# Refining a nanobody against an E. coli reductase

The target was the FAD-binding domain of flavodoxin/ferredoxin-NADP reductase from Escherichia coli, an enzyme that passes electrons between NADPH and small carrier proteins. The site spanned several strands, a helix and nearby loops, mixing hydrophobic side chains with positive charges and exposed backbone.

Target sequence: ADWVTGKVTKVQNWTDALFSLTVHAPVLPFTAGQFTKLGLEIDGERVQRAYSYVNSPDNPDLEFYLVTVPDGKLSPRLAALKPGDEVQVVSEAAGFFVLD

Starting nanobody: QVQLQESGGGLVQAGGSLRLSCTTSGFTDGIYLVSWFRQAPGEEREFVGAILNIGLFEDYADSVEGRFTISRDNAKNTFYLQMNSLKTEDTAVYYCARHDVLRGKRIGDKGDAVWGQGTQVTVSS

Predicted structure:
Amino acid sequence: ADWVTGKVTKVQNWTDALFSLTVHAPVLPFTAGQFTKLGLEIDGERVQRAYSYVNSPDNPDLEFYLVTVPDGKLSPRLAALKPGDEVQVVSEAAGFFVLD
Amino acid sequence: QVQLQESGGGLVQAGGSLRLSCTTSGFTDGIYLVSWFRQAPGEEREFVGAILNIGLFEDYADSVEGRFTISRDNAKNTFYLQMNSLKTEDTAVYYCARHDVLRGKRIGDKGDAVWGQGTQVTVSS
Repeated sequence: ADWVTGKVTKVQNWTDALFSLTVHAPVLPFTAGQFTKLGLEIDGERVQRAYSYVNSPDNPDLEFYLVTVPDGKLSPRLAALKPGDEVQVVSEAAGFFVLD
Repeated sequence: QVQLQESGGGLVQAGGSLRLSCTTSGFTDGIYLVSWFRQAPGEEREFVGAILNIGLFEDYADSVEGRFTISRDNAKNTFYLQMNSLKTEDTAVYYCARHDVLRGKRIGDKGDAVWGQGTQVTVSS
């Protein structure tokens, strides 16, 4: 998969567990209901998880609703990101939740 | 009101696979996380992995990275833990839990979840 570098532009905490992450990244066009992967380097390896786009495909502000799971490998590190920090994003979306 | 029941545990050889089920009843509306934890004798309960009931969100503990996957059925009343490449250290009682993420509680706080009764997984060499 082709990875692109995204820049975090906003972090919004909704609850102690739920937050959203807004990212600018040069991803390929996608369809509503699709997901991508976010990744961070941890101990020299890219750790990646699939997350659904919540923004409309026309909106360049990519948005993800996320939960902080304290003993999870990736989500606590995503929750610690600040505007200006980088995150890796898979450029091509996936999934079959597209309405025909 | 909300109740969880695990099933599918058993004896399996190292390197094998096993799928656990967590059936929910008394389902209510909301955004919640379904998670799996495990507890070996003499140890504290350890996080395994979690998914949200809406959209695609997942995370897993380092110890199970790449080996375990959580999924749900089409009716969204049953959640599965697929365990592959099992090791003897995976031997434990496995619990599923439901956490309400909209109430502002940290995931993993003991008082914030509804727990099942557990199912034993034993991995032999």

All structures and binding outcomes here were computed, and none was measured in the lab. Residues are numbered sequentially along each chain, without an antibody numbering scheme.

The 125-residue nanobody initially made most of its contacts through its second binding loop, CDR2, with support from CDR1, CDR3 and the framework. In each round, a script made replacements in the parent, meaning the best design so far.

## Round 1: Position 56

In CDR2, leucine 56 was changed to alanine. The leucine had rested against the target's Phe35 and Ala50 while its backbone hydrogen-bonded to Ser52. After the replacement, the binder was predicted to hold the target more tightly than the parent did, and Ala56 was carried forward.

Alanine kept those interactions and added contact with the target's Tyr51 and Ser52. Elsewhere, binder Arg106 reached target Asp16. The smaller side chain probably let the loop settle closer to the target's strand.

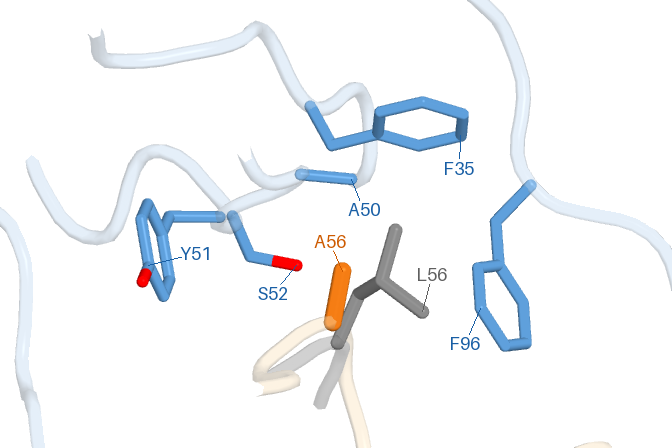
Leucine 56 (gray) to alanine (orange), with target residues Phe35, Ala50, Tyr51, Ser52 and Phe96 in blue. Each close-up shows one of several predicted models, with close polar atoms joined by dashes; the description keeps to bonds found in a majority of the models.

## Round 2: Positions 31 and 106

This round paired isoleucine 31 to leucine in CDR1 with arginine 106 to serine in CDR3. The isoleucine had no lasting contact, while the arginine leaned on target Asp16. Per the model, the pair probably left recognition of the target intact, and the parent stayed.

Binder Leu31 and Val101 met target Leu18, but serine gave up the Asp16 contact. Gains and losses may have balanced.

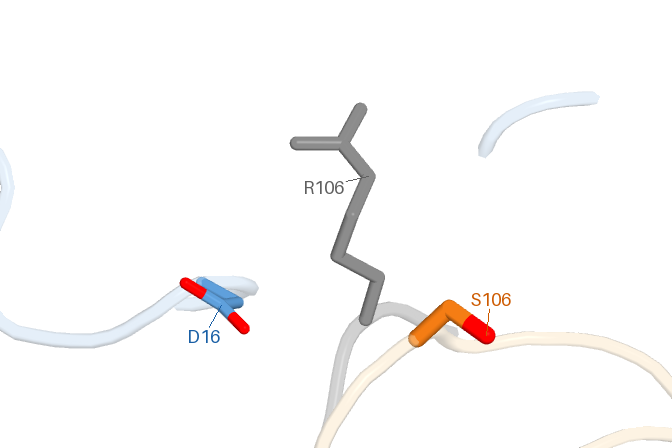
Arginine 106 to serine, beside target Asp16.

## Round 3: Positions 55 and 110

Next came glycine 55 to leucine in CDR2 and lysine 110 to arginine in CDR3. The glycine had only grazed target Ser52, and the lysine had no stable partner on the target. Together, the replacements helped predicted binding, and both entered the parent.

Leu55 nestled among the target's Ser52, Val54, Tyr65 and Phe97, while Arg110 stayed off the interface. Covering that largely hydrophobic patch is a plausible explanation, although neither replacement was tested alone.

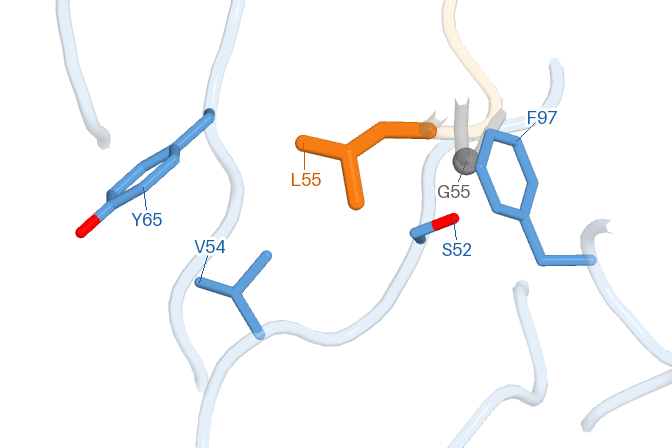
Glycine 55 to leucine, with target Ser52, Val54, Tyr65 and Phe97.

## Round 4: Position 106

Arginine 106 to serine returned by itself, again removing a side chain that lay against target Asp16. Predicted affinity improved slightly over the parent, so Ser106 was kept.

Serine only brushed the target's Asp16 and Ala17, but binder Val101 gained contact with target Leu18, and binder Ile107 with target Pro70. A smaller residue may have let CDR3 sit better. The benefit had not shown in round 2, where the parent differed and position 31 also changed.

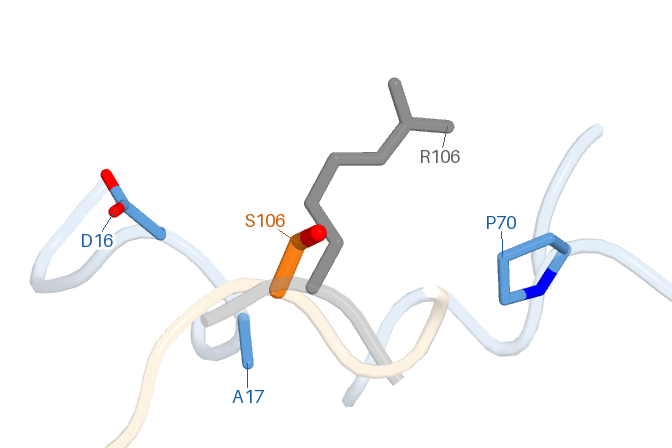
Arginine 106 to serine, with target Asp16, Ala17 and Pro70.

## Round 5: Position 105

Lysine 105, a CDR3 residue skimming the target's Asp16 and Ala17, was changed to leucine. The complex was expected to form as readily as before, and the parent was retained.

Leucine made only glancing contact with target Ala17, while contacts elsewhere came and went. This position was probably too peripheral for the swap of charge for hydrophobicity to matter.

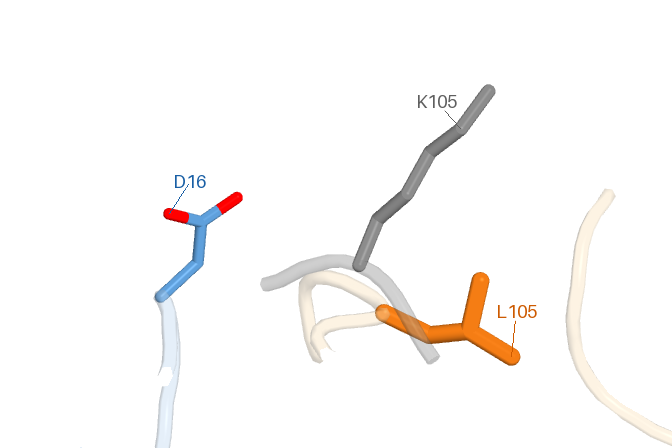
Lysine 105 to leucine, near target Asp16.

## Round 6: Position 108

Glycine 108 to serine altered a CDR3 residue that lightly touched target Pro70. Afterward, the modelled binder held on about as tightly as the parent, which stayed in place.

Serine found no consistent partner. The binder gained hydrogen bonds from Asn74 to target Asp100 and from Gly104 to target Asp16, but its Leu33 and Ile107 lost hydrophobic contacts, possibly an even trade.

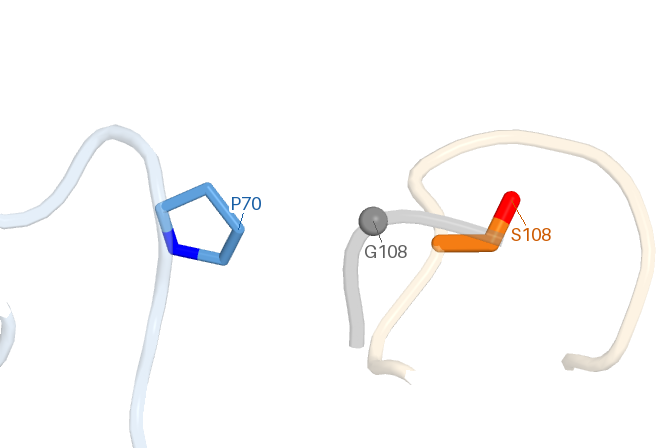
Glycine 108 to serine, near target Pro70.

## Round 7: Positions 31 and 107

Isoleucine 31 to leucine was combined with isoleucine 107 to leucine. Ile31 had no regular contact, whereas Ile107 in CDR3 lay across the target's Ala17, Val67 and Pro70. Per the model, recognition was probably unchanged, and neither replacement was kept.

Leu31 again reached target Leu18, and Leu107 exchanged target Ala17 for Val69. Some contacts with target Val67 and Phe97 disappeared elsewhere, suggesting that hydrophobic contact had simply been redistributed.

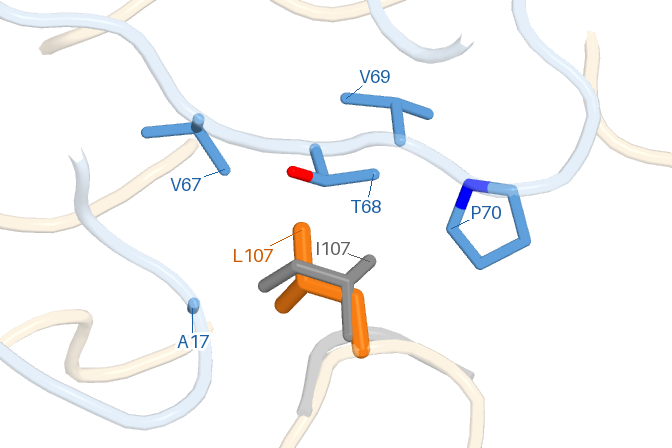
Isoleucine 107 to leucine, with target Ala17 and Val67 through Pro70.

## Round 8: Positions 54 and 107

The replacements here were isoleucine 54 to valine in CDR2 and isoleucine 107 to tryptophan. Ile54 had grazed target Phe97, and Ile107 had touched target Ala17, Val67 and Pro70. The pair made little difference to predicted binding and was set aside.

Valine remained at the fringe, and tryptophan kept only Pro70. Gains elsewhere, including a hydrogen bond from binder Arg72 to the backbone of target Phe97, may have compensated.

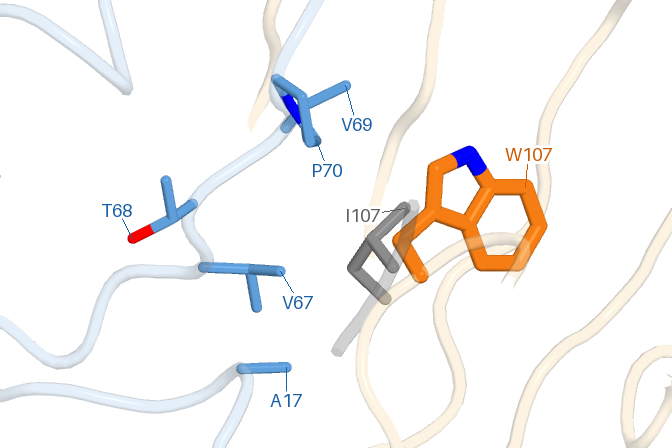
Isoleucine 107 to tryptophan, with target Ala17 and Val67 through Pro70.

## Round 9: Positions 54 and 107

Isoleucine 54 to arginine came with isoleucine 107 to leucine. As before, the former isoleucine bordered target Phe97 and the latter covered target Ala17, Val67 and Pro70. Computed affinity diminished slightly versus the parent, so both were dropped.

Arg54 lay against the target's Phe97 and Leu99, Leu107 traded target Pro70 for Val69, and binder Ala56 and Val101 lost hydrophobic contacts. A charge beside nonpolar residues might have been costly, but this round could not separate the replacements.

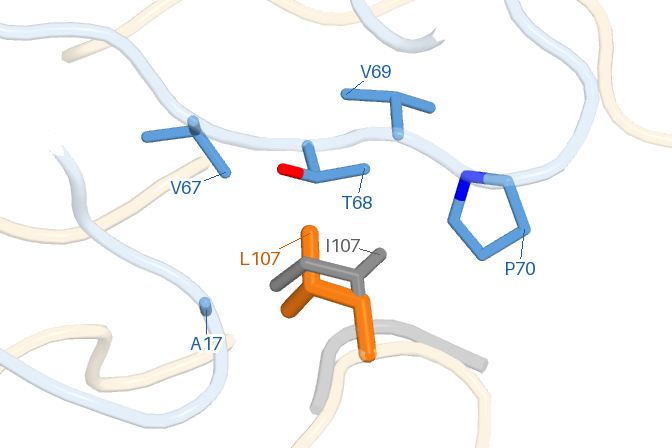
Isoleucine 107 to leucine, beside target Ala17, Val67, Thr68, Val69 and Pro70.

## Round 10: Position 107

Isoleucine 107 to leucine was then tried alone, at the target patch formed by Ala17, Val67 and Pro70. The complex was predicted to form about as readily, and the parent stood.

Leucine retained Ala17 and Pro70, while binder Leu33 picked up target Val69. With rounds 7 and 8, this suggested that the patch tolerated several hydrophobic shapes.

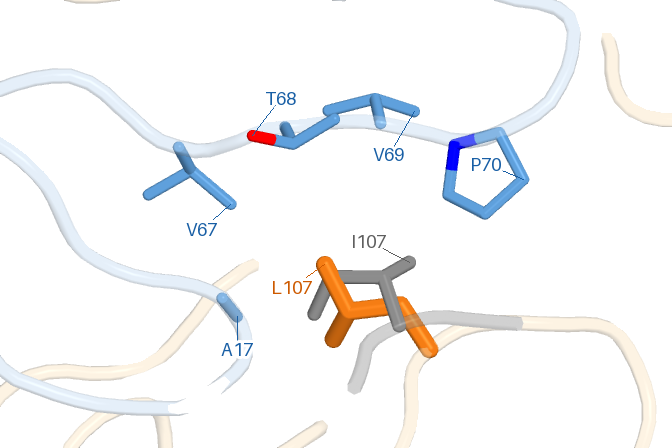
Isoleucine 107 to leucine, facing target Ala17 and Val67 through Pro70.

## Round 11: Position 57

In CDR2, phenylalanine 57 was changed to valine. Its ring had sat among the target's Tyr51, Leu66, Val67, Val69 and Ser75. After this replacement, the binder was predicted to hold on more loosely than the parent, so phenylalanine stayed.

Valine no longer reached Val69 or Ser75, and binder Leu52, Leu55 and Ile107 also lost contacts. The short side chain probably underfilled a pocket suited to an aromatic ring.

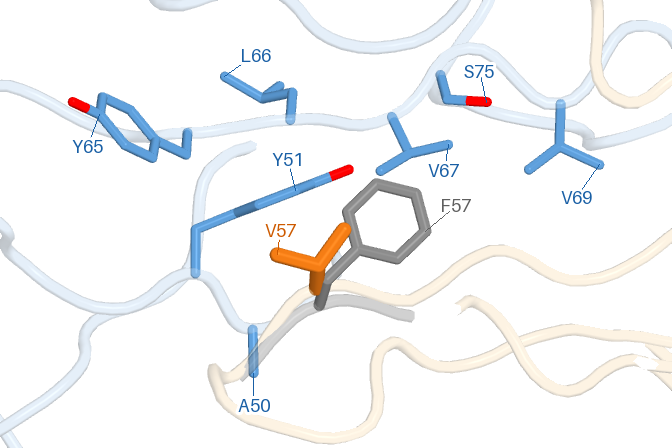
Phenylalanine 57 to valine, with target residues including Tyr51, Leu66, Val67, Val69 and Ser75.

## Round 12: Position 54

Isoleucine 54, in faint contact with target Phe97, was changed to leucine. Per the model, this probably left recognition as it was, and the parent remained.

Leucine reached target Leu99, but CDR3 lost contacts with target Leu18 and Pro70, perhaps cancelling any gain.

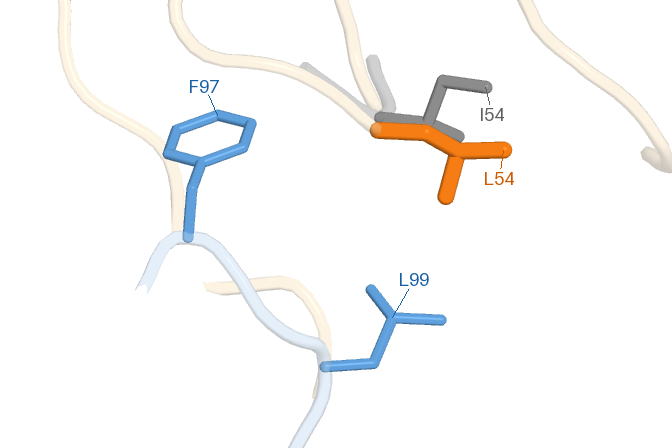
Isoleucine 54 to leucine, with target Phe97 and Leu99.

## Round 13: Positions 54 and 112

Isoleucine 54 to arginine was paired with aspartate 112 to asparagine in CDR3. The isoleucine had skirted target Phe97, and the aspartate had no persistent contact. The pair did not appreciably change predicted binding and was not adopted.

Arg54 touched target Asp100, which also hydrogen-bonded to binder Asn74, while Asn112 stayed clear. The same CDR3 losses as in round 12 may have offset these additions.

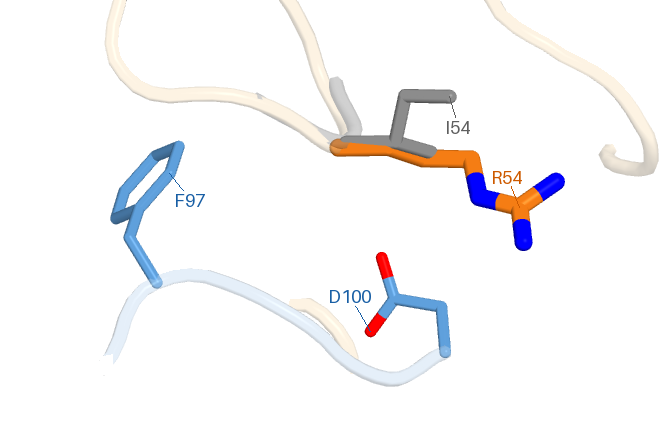
Isoleucine 54 to arginine, with target Phe97 and Asp100.

## Round 14: Position 54

Isoleucine 54 to arginine was tested alone, again at the edge of target Phe97. Predicted affinity remained about level with the parent, which was kept.

Arginine formed a salt bridge with target Asp100, but CDR3 again lost contacts with target Leu18 and Pro70. Exposed salt bridges often add little because water competes for both charges, which may have applied here. Neither replacement from round 9 reproduced that slight decline alone, and the contacts did not clearly explain why.

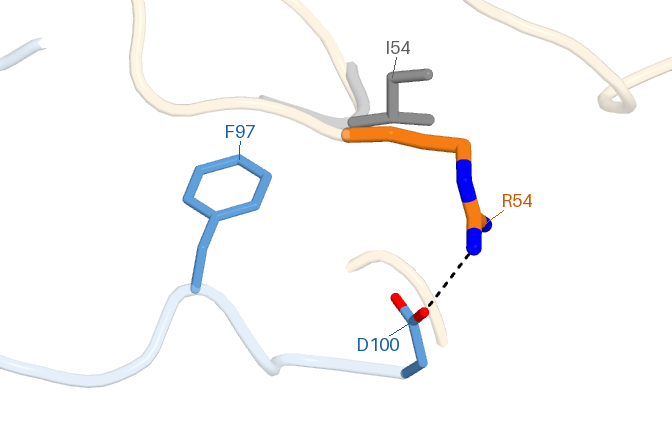
Isoleucine 54 to arginine, beside target Phe97 and Asp100.

## The resulting design

The best design was the one from round 4, carrying leucine 56 to alanine, glycine 55 to leucine, lysine 110 to arginine and arginine 106 to serine. Its predicted binding was far better than the starting nanobody's, and its interface was modelled with confidence.

Final nanobody: QVQLQESGGGLVQAGGSLRLSCTTSGFTDGIYLVSWFRQAPGEEREFVGAILNILAFEDYADSVEGRFTISRDNAKNTFYLQMNSLKTEDTAVYYCARHDVLRGKSIGDRGDAVWGQGTQVTVSS

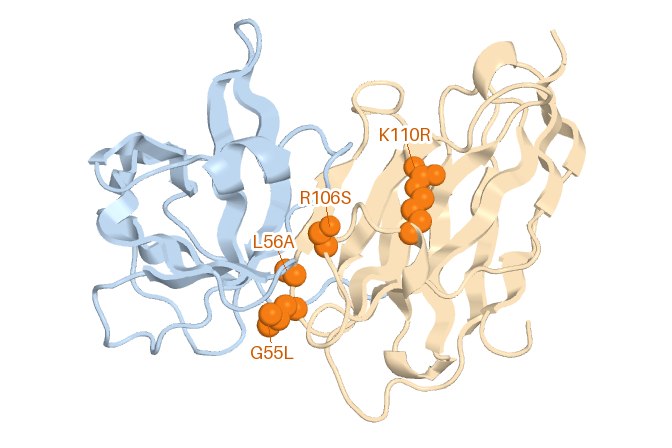
The final complex, with the target in pale blue, the binder in pale orange and side chains that differ from the start as orange spheres.

## What this target wants from a binder

The predictions favored a closely fitted CDR2: small alanine at 56, where the backbone bonded to target Ser52, and a large aromatic at 57. Leucine at 55 covered the patch around target Tyr65 and Phe97, though its gain came jointly with Arg110.

A polar network also persisted, untested by replacement. The binder's acidic Glu58, Asp59, Asp62 and Glu65 gathered around target Arg49 and Lys73, with Asp59 also hydrogen-bonding to the backbone of target residues 73 to 75. The binder's hydrophobic Leu33, Phe47, Leu52, Val101 and Ile107 surrounded the target's Val67 to Pro70 stretch.

In CDR3, the predictions slightly favored serine over arginine at 106 and tolerated several hydrophobic residues at 107. They argued against leucine's bulk at 56, shrinking 57 to valine and, mildly, combining Arg54 with Leu107. Extra contacts at the rim, from binder positions 31 or 54, brought no predicted gain.